Design review of a minibinder against shikimate kinase

An arginine on a helix of the target, shikimate kinase from Paenibacillaceae, lay among acidic, basic and nonpolar side chains of the starting design, a 65-residue minibinder. Nothing here was measured experimentally; all structures and binding effects are computational predictions.

Target sequence: MKGRNVVLIGPMGTGKSTVGKALAEKLGWTFIDTDAVIEKKAGATIPAIFAQQGEPAFRSLESETIVEALQGEQRIVSTGGGAVLAEQNRDAMKAGGFVVALRATEETIISRVGNDDNRPLLQGNAAERVRRLLEERKHAYDFADAMVDTTDKPVEDIVEWIASRLPGGEA

Starting binder sequence: MKEKLTLEQWKNLGKRFQDFVDNGDDESADFLLYIVDKAPPDEENEGYQAFNKLKEKYLKRLAAQ

That arginine, target R129, faced the binder's second and third helices. The binder's first and second helices covered a nonpolar patch formed by target I46, P47, F50 and A51. Each round mutated the baseline, meaning the best design up to that point.

In round 1, Y34F yielded a binder predicted to grip the target more firmly than the starting design. On the second helix, tyrosine had rested against target M12, while phenylalanine also reached V113, R129, V130 and L133. Shedding the hydroxyl may have helped the ring settle among these largely nonpolar neighbors in this particular design. Y34F entered the baseline.

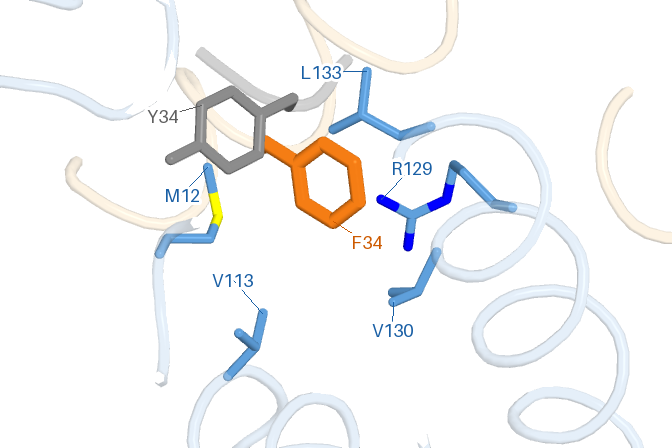
Y34F, with the old side chain gray, the new one orange, and target M12, V113, R129, V130 and L133 blue. These views use one predicted model apiece and draw its polar contacts as dashes; the discussion ignores those that don't recur across predictions.

The L59D variant in round 2 gained predicted affinity and was kept. This third-helix position retained its backbone hydrogen bond to target N125 and added a salt bridge to target R129. Pairing that arginine with a carboxylate probably accounted for the gain.

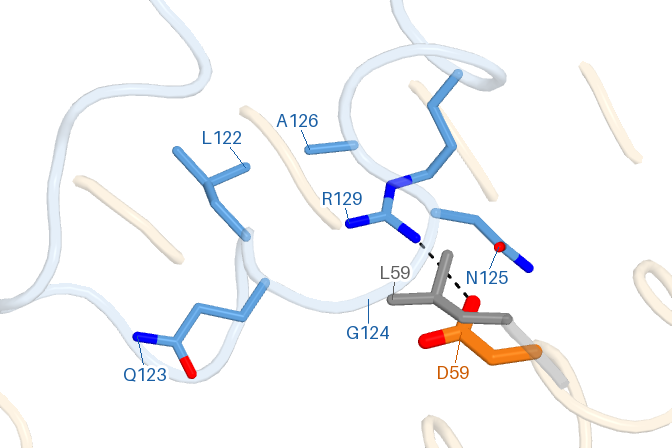
L59D beside target N125 and R129.

In round 3, the modeled complex suggested that E27G/L33I/L62R tightened binding. Glycine removed a negative charge near target E136, and isoleucine still leaned on target R129. Binder R62 pressed against target R132 despite their shared charge. Less repulsion at position 27 is a plausible reason, but no mutation was isolated, and all three were carried forward.

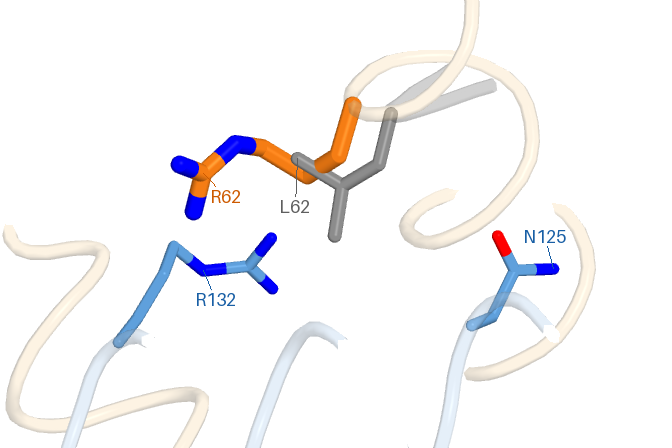
L62R with target N125 and R132.

The A39M change in round 4 hurt predicted binding badly and was dropped. In the loop after the second helix, methionine touched target P47 as alanine had, but binder I35 lost that proline and binder F31 lost target R137. The longer side chain may have crowded a close fit.

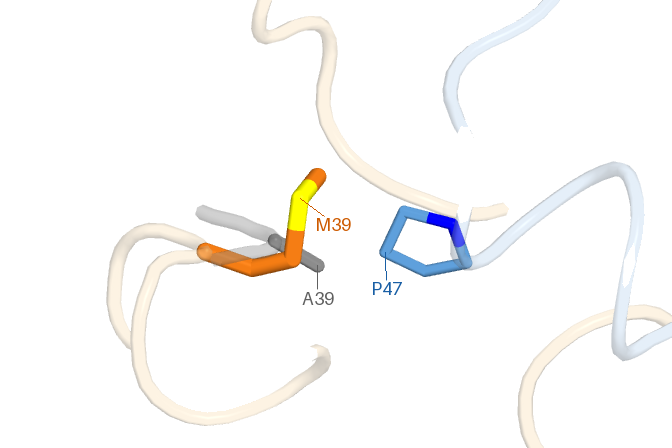
A39M next to target P47.

R16K/D30E/F31M, in round 5, was worth a look because it left predicted binding about where it was. Lysine gave up the arginine's hydrogen bonds to the target backbone, and methionine kept only target F50 and E55 of the ring's partners. Glutamate formed salt bridges to target R129 as well as R132. Gains and losses may have canceled, and the baseline stood.

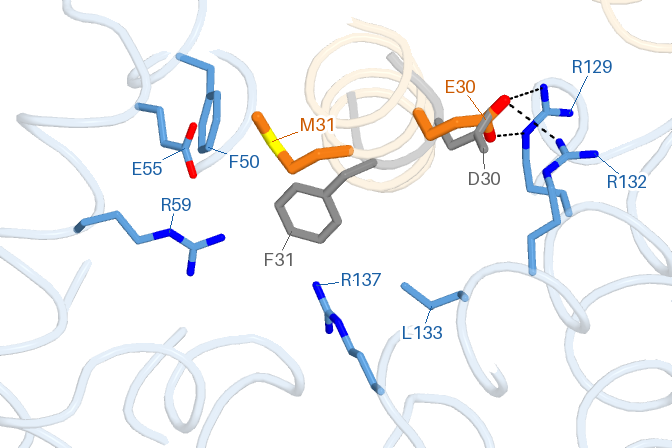
F31M and D30E with target F50, E55, R129 and R132.

In round 6, G27E/D59L/R62K produced a binder expected to hold the target far less firmly, and it was discarded. It restored an acid at the position near target E136, removed one that paired with target R129, and replaced the arginine lying against target R132. The binder could not be placed reliably, so there were no new contacts to interpret.

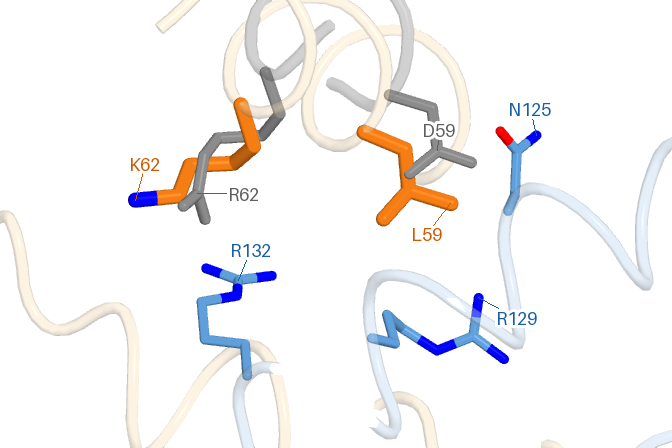
D59L and R62K with target N125, R129 and R132.

Round 7's L13Y/R16N/D37V variant lost a great deal of predicted affinity and was set aside. Tyrosine added a hydrogen bond to the backbone of target P47, and valine found target L121 and L122. Asparagine, however, made no lasting contact where arginine had bonded to the backbone of target F50, A51 and Q52, a loss that may have contributed.

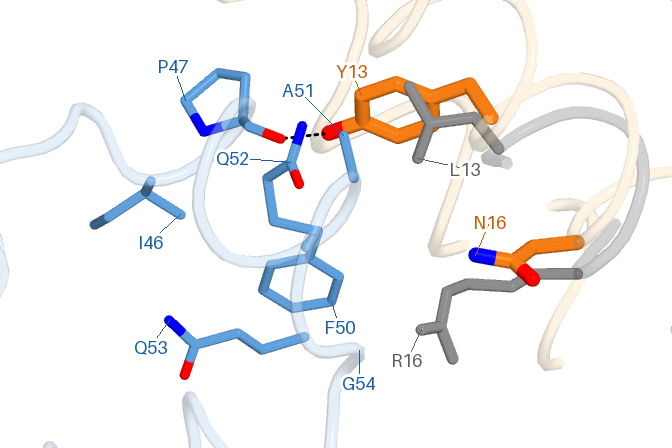
L13Y and R16N near target P47, F50, A51 and Q52.

Modeling in round 8 indicated that D59H loosened binding. Histidine stayed against target N125 but made no salt bridge to target R129, which supported the idea that negative charge mattered here. Aspartate was retained.

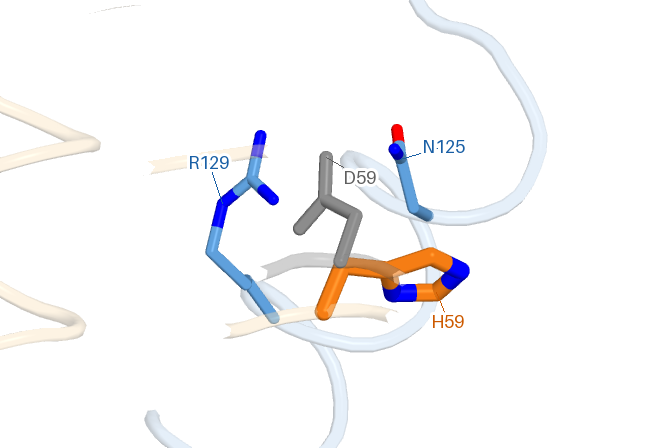
D59H with target N125 and R129.

In round 9, the L13M/I33V/D59S change hurt computed binding severely and was not kept. Methionine extended the first helix's contacts to target P47, and valine remained on target R129. Serine offered that arginine a hydrogen bond in place of a salt bridge. The missing charge was a likely contributor, though its share could not be separated.

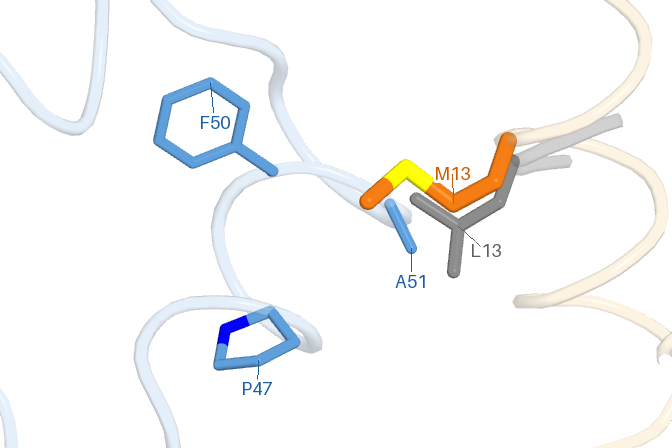
L13M against target P47, F50 and A51.

Q9M/G27K/A39D merited a look in round 10 because it impaired predicted binding. Methionine added target Q52 to the contact with A51, and lysine reached target E136. Aspartate came away from target P47, as did binder I35, perhaps because a charge suited that nonpolar spot poorly. None of the three was adopted.

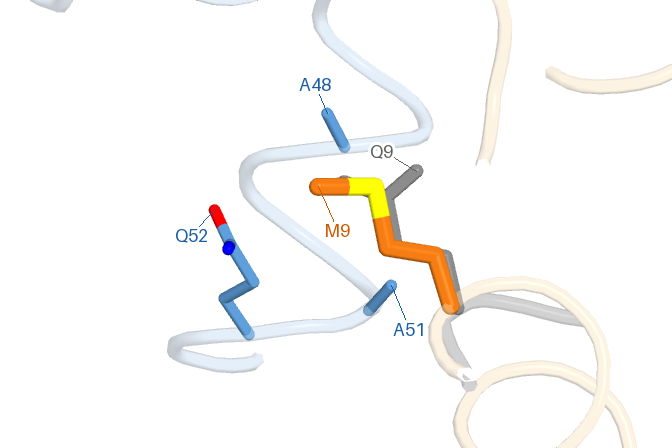
Q9M near target A48, A51 and Q52.

In round 11, I33V/I35Y/D37A gave a binder with a much weaker predicted grip, leaving the baseline unchanged. Valine kept target R129, and alanine met target L122. Tyrosine held target I46 and F50 but exchanged P47 for F58. The large ring may have fitted this patch less well than isoleucine, but it was not tested alone.

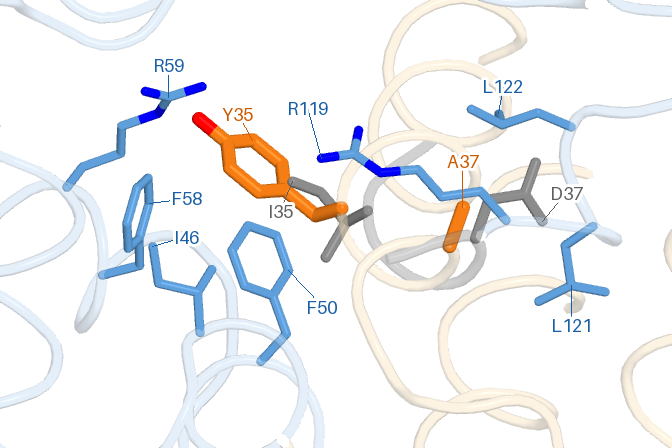
I35Y and D37A with target I46, F50, F58 and L122.

The R62Y variant of round 12 lost predicted affinity, so arginine stayed. Tyrosine still lay against target R132 and removed the like-charge pairing, while binder F31 lost target R137. The local contacts did not explain the decline.

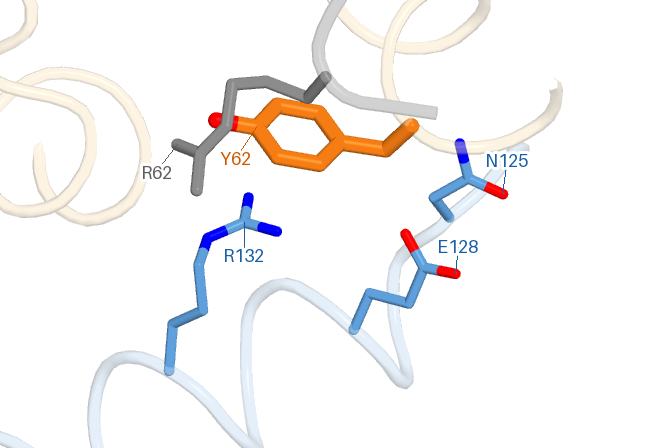
R62Y beside target N125, E128 and R132.

In round 13, the modeled complex suggested that F34Y left binding essentially unchanged. Tyrosine kept target M12 and added L133. The advantage of phenylalanine in round 1 therefore seemed to depend on the surrounding design. The baseline kept F34.

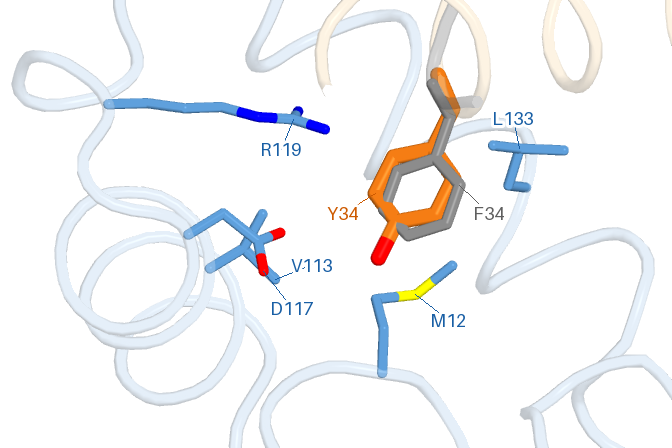
F34Y with target M12, V113 and L133.

Round 14's R16Y/F31I/R62Y change hurt predicted binding and was dropped. Binder Y16 rested on target A51 and G54 without the former backbone hydrogen bonds, and binder Y62 stayed on target R132. Isoleucine lost target F50, E55 and R59 and only grazed L133 and R137. R62Y had been unfavorable alone, so the cost of the other two remained uncertain.

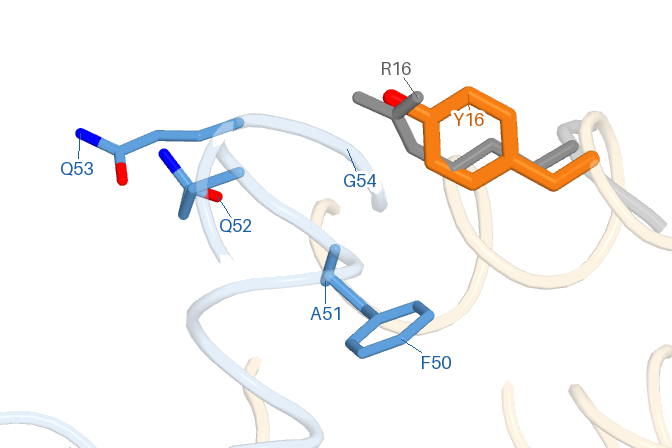
R16Y near target F50, A51, Q52 and G54.

A39E, in round 15, deserved a look because it sharply impaired modeled binding. Glutamate still touched target P47, but binder F31, L32 and I35 lost target E55, F50 and I46, respectively. As with methionine, a larger loop residue appeared to disturb the second helix, and alanine stayed.

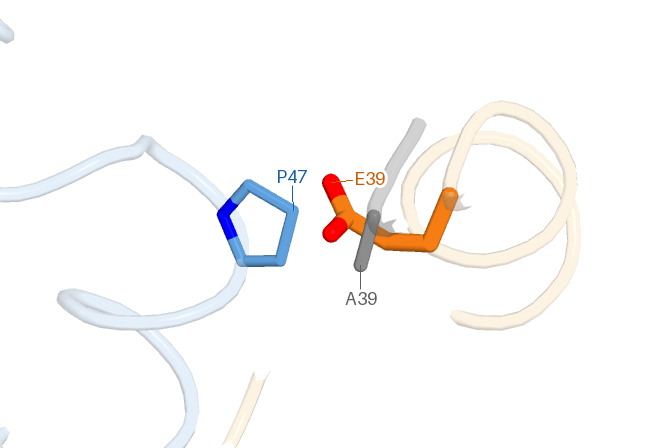
A39E beside target P47.

In round 16, F34P yielded a binder expected to grip less firmly than the baseline, and it was rejected. Proline preserved the contact with target M12, but binder I35 slipped off target P47. Lacking a backbone amide hydrogen, proline may have distorted the second helix.

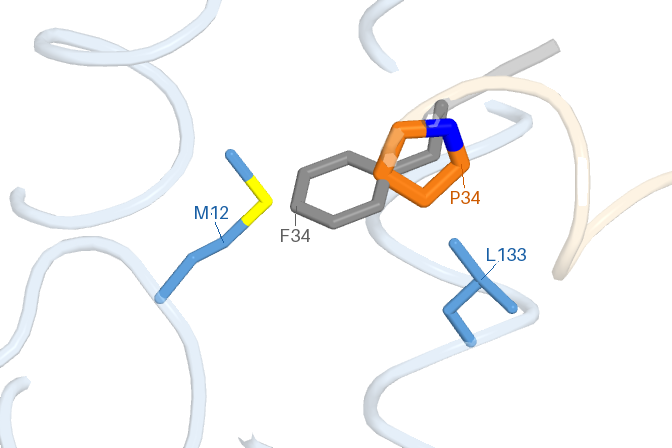
F34P with target M12 and L133.

The M1Q/S28R/D37E variant in round 17 gained predicted affinity and became the baseline. Position 1 remained without a stable target contact, and binder R28 just brushed target E55. Glutamate, one methylene longer than aspartate, turned a glancing contact with target R129 into a salt bridge. That was the likeliest explanation, although the mutations were only tested together.

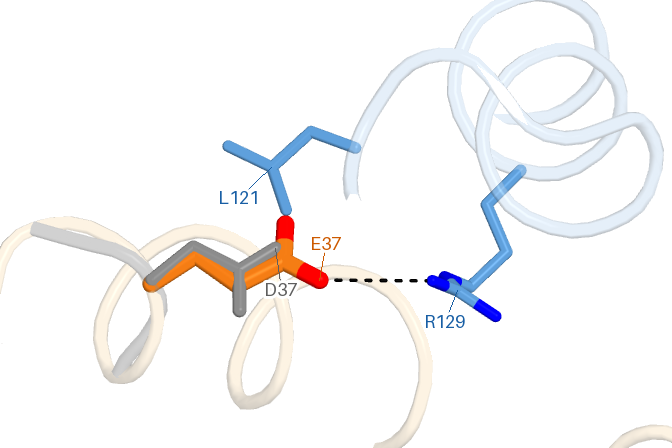
D37E with target L121 and R129.

The model in round 18 suggested that A39V loosened binding. Valine kept the contact with target P47, but binder L5 lost it, and binder F31 lost target E55. Even modest extra bulk seemed to fit poorly, and alanine was retained.

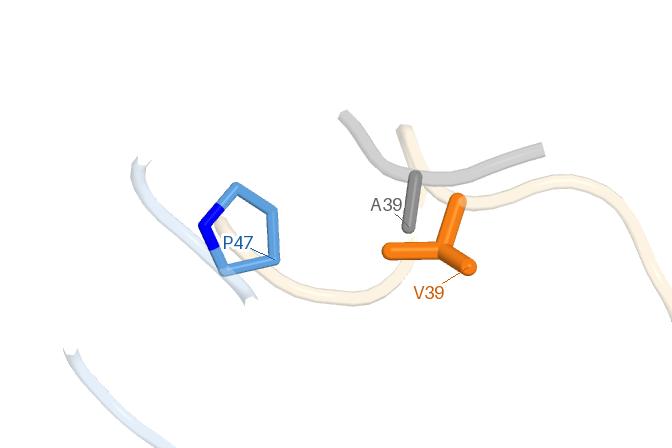
A39V next to target P47.

In round 19, the R16V change hurt predicted binding and was not adopted. Arginine had reached from the first helix to bond with the backbone of target F50, A51 and Q52 and to touch G54, whereas valine made no persistent contact. Given the tolerated lysine variant in round 5, length and positive charge may have mattered alongside those bonds.

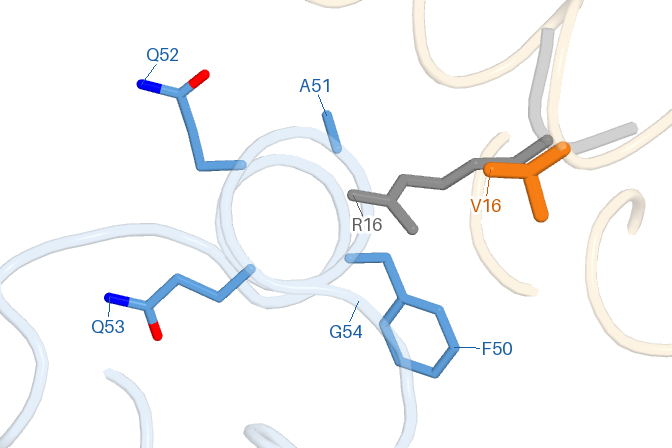
R16V near target F50, A51, Q52 and G54.

The best design overall came from round 17. It carried M1Q/E27G/S28R/L33I/Y34F/D37E/L59D/L62R and was predicted to bind far better than the start, with a confidently modeled interface.

Final binder sequence: QKEKLTLEQWKNLGKRFQDFVDNGDDGRADFLIFIVEKAPPDEENEGYQAFNKLKEKYDKRRAAQ

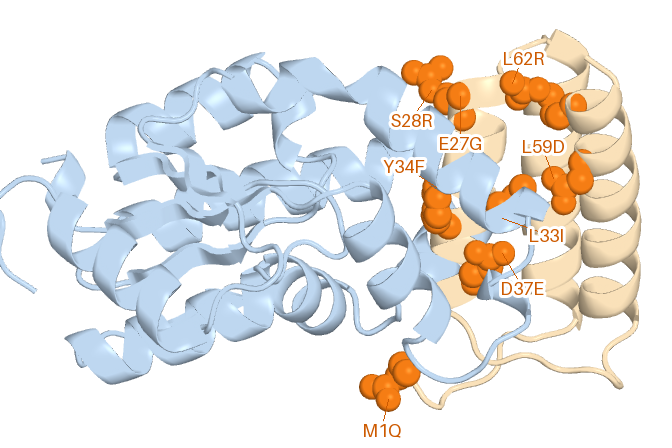
The final complex, with the target pale blue, the binder pale orange and side chains that differ from the start as orange spheres.

The predictions favored a binder that meets target R129 and R132 with acidic side chains. Aspartate at binder position 59 had the most direct support. Glutamate at 37 also paired with target R129, and either acid at 30 paired with target R132. Charge alone was an incomplete guide, since arginine at binder position 62 outperformed tyrosine beside target R132. Glycine at 27 and isoleucine at 33 were favored only as part of a group.

Around target I46, P47, F50 and A51, the predictions favored nonpolar cover from binder L5, L13, F31, L32 and I35, with a small alanine at 39 and a long, basic residue at 16. Binder position 34 suited an aromatic ring against target M12, with phenylalanine at least as good as tyrosine. The clearest things to avoid were larger residues at 39, proline at 34, valine at 16 and loss of the acid at 59. Tyrosine at 35 was also suspect, on less direct evidence.